Designing a minibinder against glycine–tRNA ligase

The target is a glycine–tRNA ligase from the PVC group of bacteria, possibly a single domain of it: MIEPSVGVDRTLLAALCAAYDEDEIEGEKRVVLHLNPRIAPVRAAVFPLVKNKPELVDLSDQLYRKLKRRWNVAYDASGAIGRRYRRMDEVGTPYCITVDFDSLESGTFTVRDRDTTTQTRMNETEILAFLSEKIDG

The starting design is a 74-residue minibinder: DIKIFYKYFKKFIKFFKKFPKFKKKKDDKFGSKYYKATYRLLQLFRKLKKENGIDFKNPDDIDELYKSLEKFAR

Modelled complex:
Amino acid sequence: MIEPSVGVDRTLLAALCAAYDEDEIEGEKRVVLHLNPRIAPVRAAVFPLVKNKPELVDLSDQLYRKLKRRWNVAYDASGAIGRRYRRMDEVGTPYCITVDFDSLESGTFTVRDRDTTTQTRMNETEILAFLSEKIDG
Amino acid sequence: DIKIFYKYFKKFIKFFKKFPKFKKKKDDKFGSKYYKATYRLLQLFRKLKKENGIDFKNPDDIDELYKSLEKFAR
């Protein structure tokens, strides 16, 4: 009996190769996967700006719980925020949402775009609509 | 190095095929496993580009990589 060969998924290989990029942000080299938000295994990440401020952690956990009900979302409080962005860039997570001190007063959060590296501020309702459009579309 | 690339590529594929709508609220293991597999694969991407001259934006180079992986998958 001839054992069936385990084929290579050509489409996923091509998508991975197309997404892979090496660029430079603020003088530092970056490896990034430009995965389409509709296929990225982890769609977004939620970060408290720092982990030693309970009010930021509590708020970030609340937002995280709401988002994870709808999408595969990561939570990460480890290390400097820039290193967390880099980790998400490397795994192709298109959006990072940071809960900072301004969030406590304004109810808005920064949303970082993996590809442009720019940040905008959105409230929870705007974030839900934004992610629904980019992920569910 | 192609053999090792194939090993981690297989692991990476599982995250796309088995968990496109992963819903576990406490699944730190999904994120950790996905990151580890992807990080290893990216290291191999960088190595293949530097040492073998593979241009991952060139369809012909992707075809050659695919053919190499297919031969190895047998």

The target's site combines a greasy helical face (L12, L13, L16, C17), strand residues such as Y20, L33, V73 and A74, loop residues such as V8, I39, P41 and V42, and a helix bearing R87, E90 and V91. The binder meets it mainly with helices 1, 3 and 4. All structures and changes in binding described here come from computation, and none has been checked by experiment. Each round makes one or more swaps in the current lead, the best design so far, and is judged against it.

Round 1. What does K57E do in a binder loop? Prediction: the swap is expected to hurt. The binder's K57 hydrogen-bonds to the backbone of target A18, whereas glutamate finds no lasting partner. It cannot donate that bond, and its negative charge may sit poorly near target D21. The starting design remains the current lead.

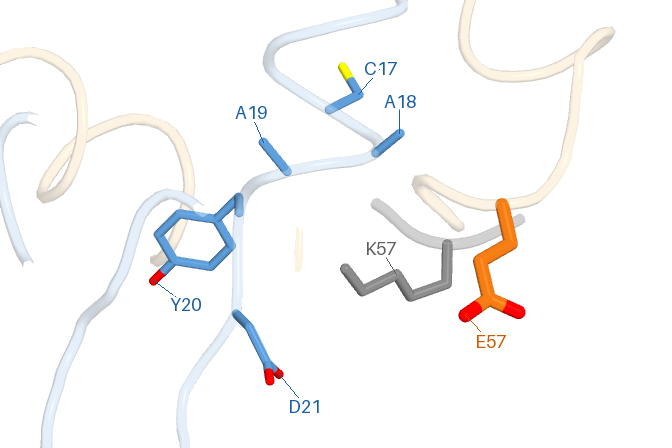
K57E beside target A18, Y20 and D21, with the old side chain gray, the new one orange and the target's residues blue. Dashes in these pictures mark polar contacts in a single prediction; only those that persist from model to model count as bonds in the text.

Round 2. How does G31Q fare in the binder's helix 3? Prediction: it comes out ahead. Glycine makes no stable contact, but glutamine lies against target A74 and hydrogen-bonds to target N72 and the backbone of V73. Its amide appears well suited to the polar groups along this strand, and replacing glycine may also steady the helix. Nearby contacts rearrange, with binder Y39 now reaching target R87 and E90. G31Q is carried forward.

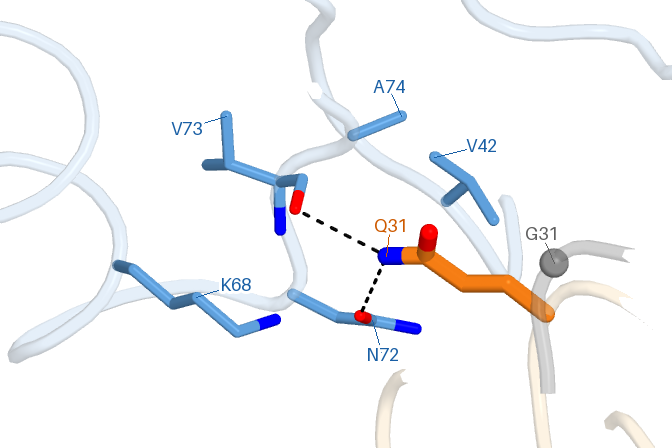
G31Q with target V42, N72, V73 and A74.

Round 3. What follows from K26F in the binder's helix 2? Prediction: the swap is harmless, but no gain. The lysine has no regular partner, while phenylalanine rests on target P41, V42 and N72, and its backbone bonds to target K68. However, binder F30 loses P41 and N72, and binder Q31 loses its bond to N72. The new ring probably just takes over surface that was already covered. The swap is not kept.

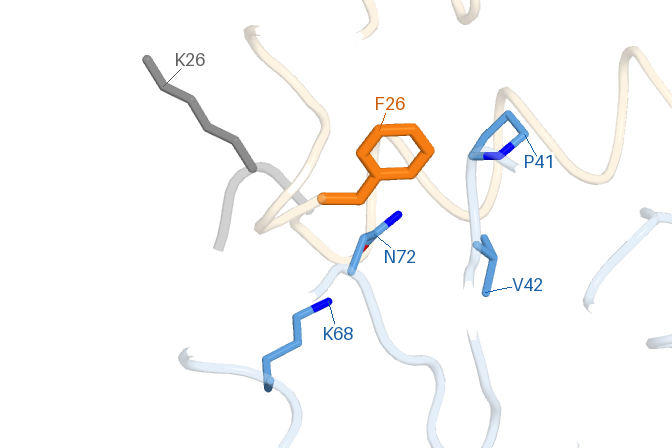
K26F near target P41, V42, K68 and N72, with the old binder laid onto the new pose.

Round 4. What is the effect of Y39A in helix 3? Prediction: the design comes out about level. The binder's tyrosine bonds to the backbone of target R87 and touches E90 and V91, and alanine does none of this. Those contacts seem to add little, a reminder that touching the target does not make a residue essential. The current lead keeps Y39.

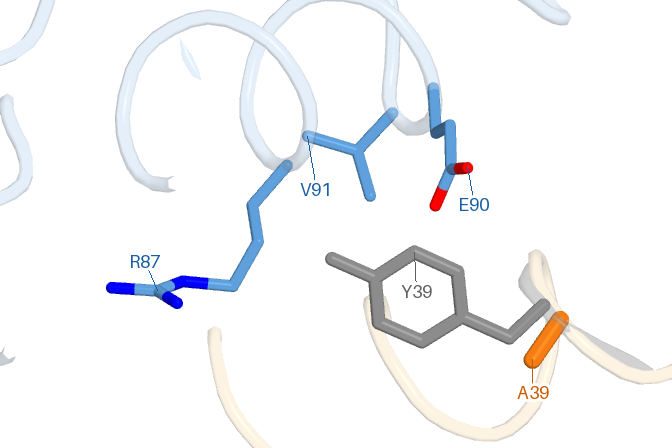
Y39A with target R87, E90 and V91.

Round 5. And L42T, a turn further along that helix? Prediction: it is harmless, without helping. The binder's leucine spans target Y20, V31, L33 and E90, while the shorter threonine reaches only L33. Binder F12 picks up target L35, and binder Y35 picks up target V42 and A74, which may offset this and other nearby losses. L42 stays.

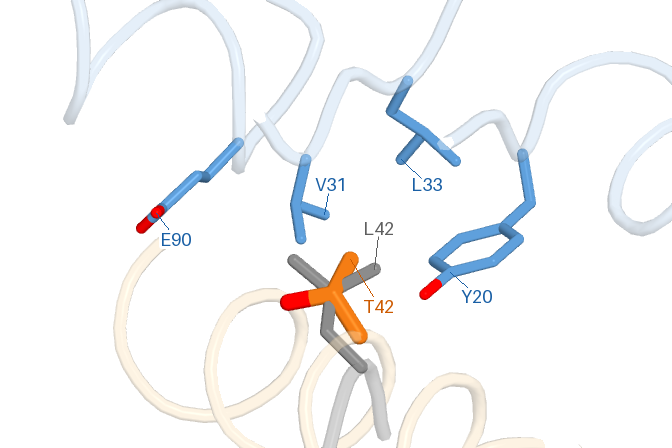
L42T among target Y20, V31, L33 and E90.

Round 6. What happens with K21R in helix 2 and F45M in helix 3 together? Prediction: the pair is helpful. Binder position 21 stays clear of the target as either residue. At position 45, methionine keeps the phenylalanine's contacts with target L16 and Y20 but gives up C17. Binder L41 also regains target L16, and binder Q31 reaches target V42. A flexible side chain may let the helix settle more closely, though neither swap can be credited alone. Both enter the current lead.

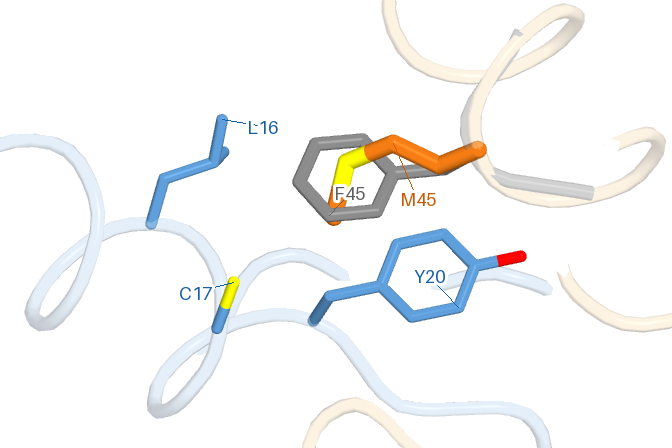
F45M against target L16, C17 and Y20.

Round 7. Where do P20S, in a loop, and Y35F, in helix 3, leave the design? Prediction: about where it was. Unlike the proline, binder S20 touches target I39, and its backbone bonds to target R43. Binder F35 extends from the tyrosine's partner, target V91, to V42, A74 and M88. Meanwhile binder F30 leaves target P41, and the salt bridge from binder K49 to target E22 breaks. Gains and losses may cancel, and neither swap is kept.

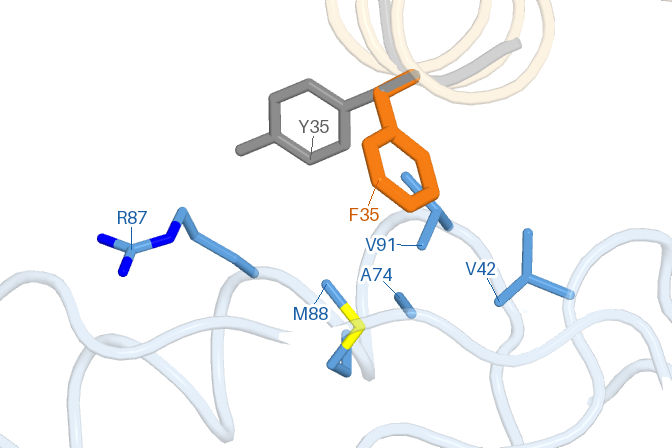
Y35F with target V42, A74, M88 and V91.

Round 8. How do F16Y in helix 1 and F30E in helix 3 fare? Prediction: together they are expected to hurt. The binder's F16 nestles among target L35, I39 and P41, and tyrosine there trades L35 for L12. The binder's F30 also leans on P41, a contact glutamate does not hold. Both swaps bring polarity to a greasy patch, so either could be responsible. Both are dropped.

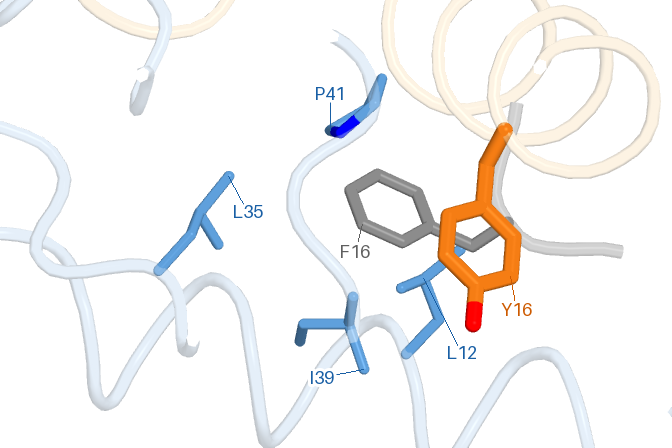
F16Y, made alongside F30E, with target L12, L35, I39 and P41.

Round 9. What does F16Y do by itself? Prediction: it comes out behind. The ring again exchanges target L35 for L12 while keeping I39 and P41. Binder Q31 also loses target V42, and binder E70 loses target V8. This swap is enough for a setback, probably because the hydroxyl needs room and a hydrogen-bond partner that the pocket does not readily offer. F16 stays.

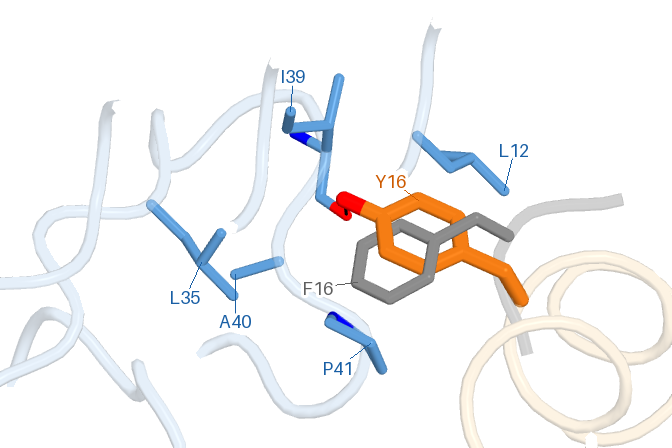
F16Y alone, with target L12, L35, I39, A40 and P41.

Round 10. What comes of F12L in helix 1 with Q31L in helix 3? Prediction: the combination is harmful. Binder position 12 keeps target L16 but no longer reaches L33. Leucine at binder position 31 retains only target A74, losing V42 and the hydrogen bonds to N72 and V73. New contacts from binder F22 and D27 to target K68 apparently do not compensate. Lost packing and lost bonds are both plausible causes, and the current lead stands.

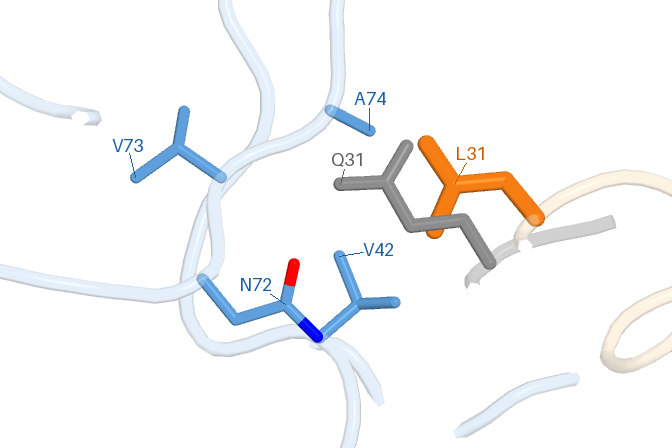
Q31L with target V42, N72, V73 and A74.

Round 11. What if F16Y is joined by Y66F in helix 4? Prediction: the design comes out far behind. Binder Y16 shifts from target L35 to L12 as before. Binder F66 keeps the tyrosine's contacts with target R10 and L13 but loses V8, as does binder Y6. The drop exceeds that of F16Y alone, suggesting that the hydroxyl at position 66 is useful, at least in this combination. Neither swap is kept.

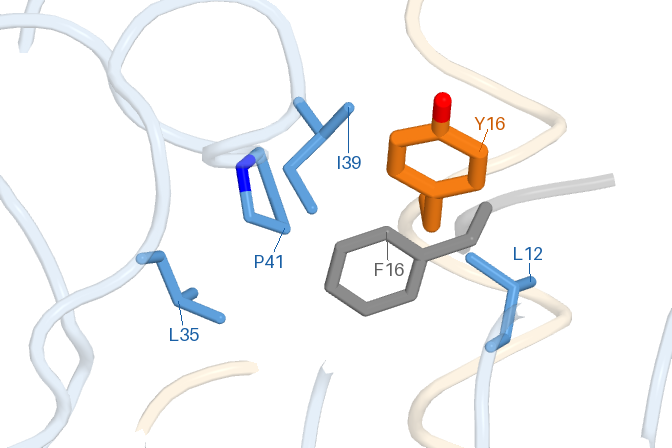
F16Y, made alongside Y66F, with target L12, L35, I39 and P41.

Round 12. How does the binder take Q31M together with L69S in helix 4? Prediction: the pair is expected to hurt. Methionine touches target V42, A74 and M88 but lacks the glutamine's hydrogen bonds. Serine gives up the leucine's hold on target V8 and L13, and the binder shifts on the target. The result fits a preference for an amide at position 31, but the missing leucine could explain it too. The current lead is unchanged.

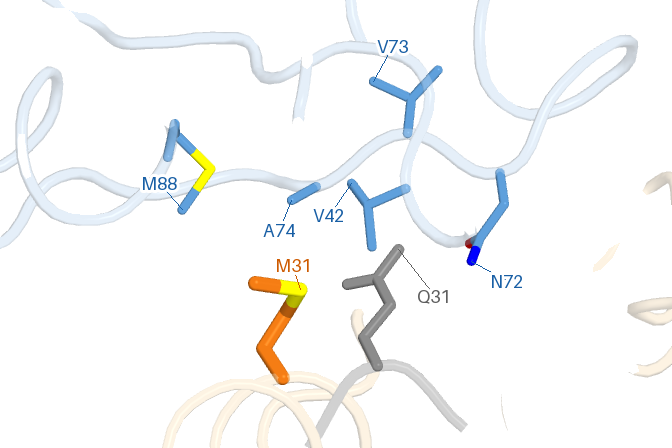
Q31M with target V42, N72, V73, A74 and M88.

Round 13. What does T38R do in helix 3? Prediction: it is very harmful. The binder's threonine sits against target V91. Arginine keeps that contact and adds a salt bridge to target E90, yet binder F30 loses target P41, and binder Q31 loses target V42 and its bond to N72. The long side chain probably crowds a tight spot and disturbs the start of the helix, costing more than the salt bridge returns. T38 stays.

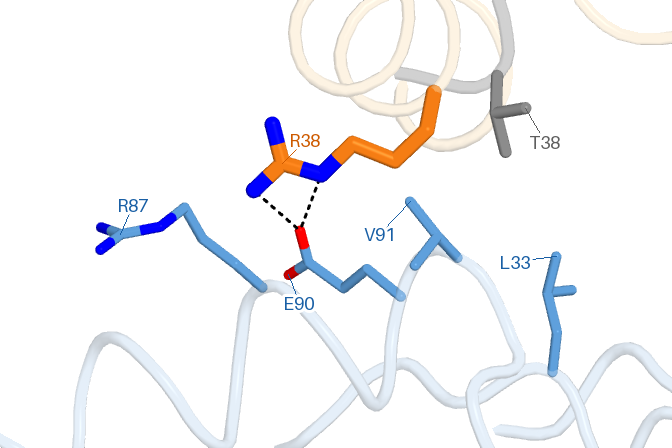
T38R with target L33, R87, E90 and V91.

Round 14. How does K26F behave now that the current lead carries R21 and M45? Prediction: it is again harmless and no better. Where lysine has no lasting contact, phenylalanine meets target P41 and N72, with a backbone bond to target K68. Binder F30 once more loses P41, supporting the idea that the two rings compete for one surface. The swap is left out.

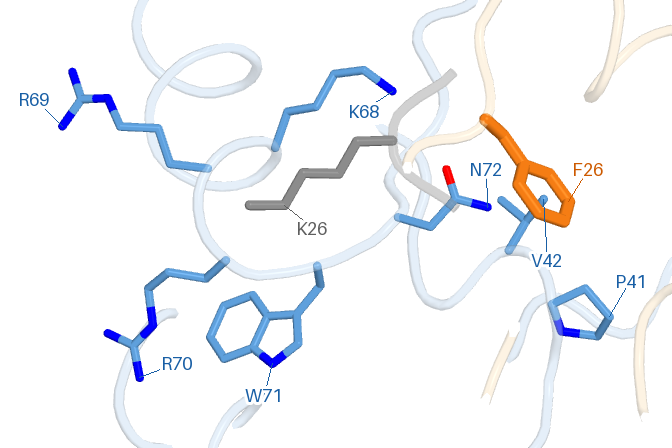
K26F with target P41, V42, K68 and N72.

Round 15. What results from Y35E and M45F, both in helix 3? Prediction: the pair is expected to hurt badly. Binder E35 still touches target V91, and binder F45 adds target C17 to L16 and Y20, so the contacts alone do not explain the loss. A negative charge beside greasy V91 and acidic E90 may be costly, and restoring phenylalanine may undo the gain of round 6. The two effects cannot be separated, and both swaps are dropped.

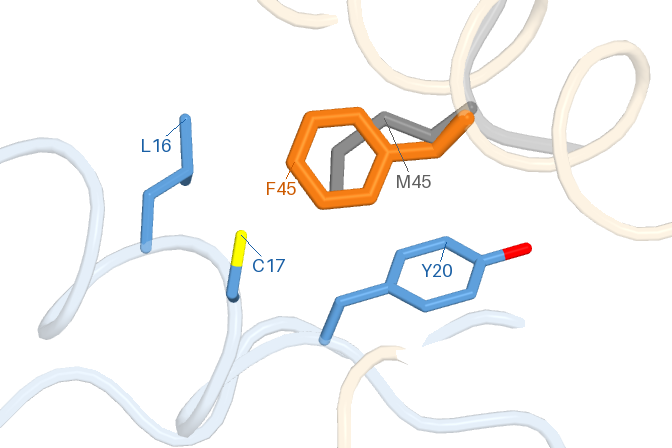
M45F against target L16, C17 and Y20.

Round 16. What about D63N and L65K in helix 4? Prediction: together they come out far behind. The binder's D63 forms a salt bridge with target R10, which neutral asparagine only grazes. The binder's L65 rests on target L13, a contact lysine does not keep. Binder Y6, Y66 and L69 all lose target V8 as well. This end of the interface seems to loosen, through either swap or both, and neither is kept.

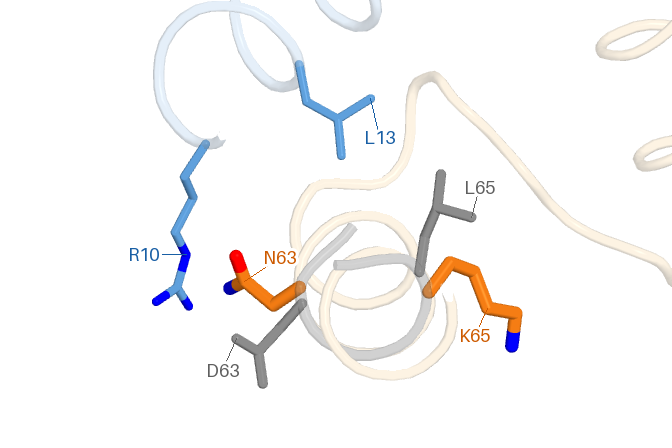
D63N and L65K with target R10 and L13.

Round 17. What does K50R change in helix 3? Prediction: it is harmless, with no benefit. Neither side chain engages the target, and the positive charge is preserved. Binder Q31 slips off target V42, apparently at little cost. The current lead keeps K50.

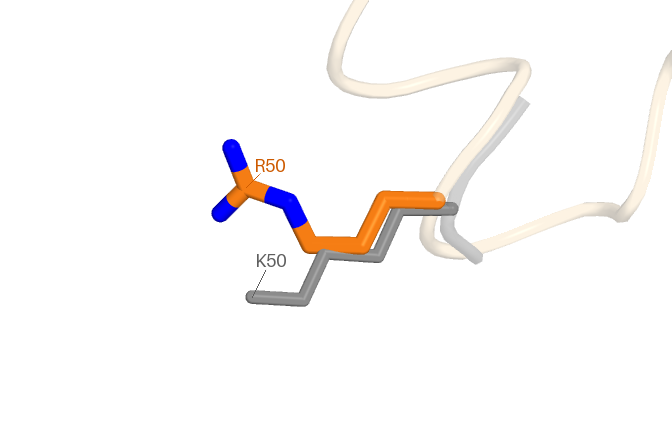
K50R, with no target residue close enough to be drawn.

The best design overall is the one from round 6, carrying K21R, G31Q and F45M. It comes out far ahead of the start in the prediction, and its interface is modelled with confidence: DIKIFYKYFKKFIKFFKKFPRFKKKKDDKFQSKYYKATYRLLQLMRKLKKENGIDFKNPDDIDELYKSLEKFAR

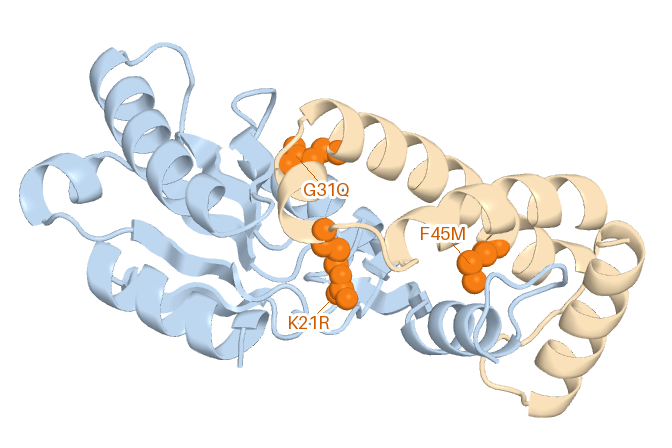
The whole final complex, with the target pale blue, the binder pale orange and the side chains that differ from the start as orange spheres.

For this target, the predictions favor a broad hydrophobic face with a few well-placed polar groups. Binder F5, F9, F12, I13, L41, M45, L65, Y66 and L69 cover the target's V8, L12, L13 and L16, while binder Y34 and T38 meet target V91. Single swaps support phenylalanine over tyrosine at binder position 16, glutamine at 31 to bond with the target's N72 and V73, compact threonine over arginine at 38, and lysine over glutamate at 57, near target D21.

Paired swaps, which are less conclusive, point to an aromatic ring at binder position 35, methionine at 45, aspartate at 63 opposite target R10, tyrosine at 66, and leucines at 65 and 69. Binder positions 26, 39, 42 and 50 tolerate the changes tried without a predicted gain. The predictions argue against putting polar or charged groups on the greasy patches, giving up the hydrogen bonds at position 31, and adding bulk that wins a new contact while dislodging its neighbors.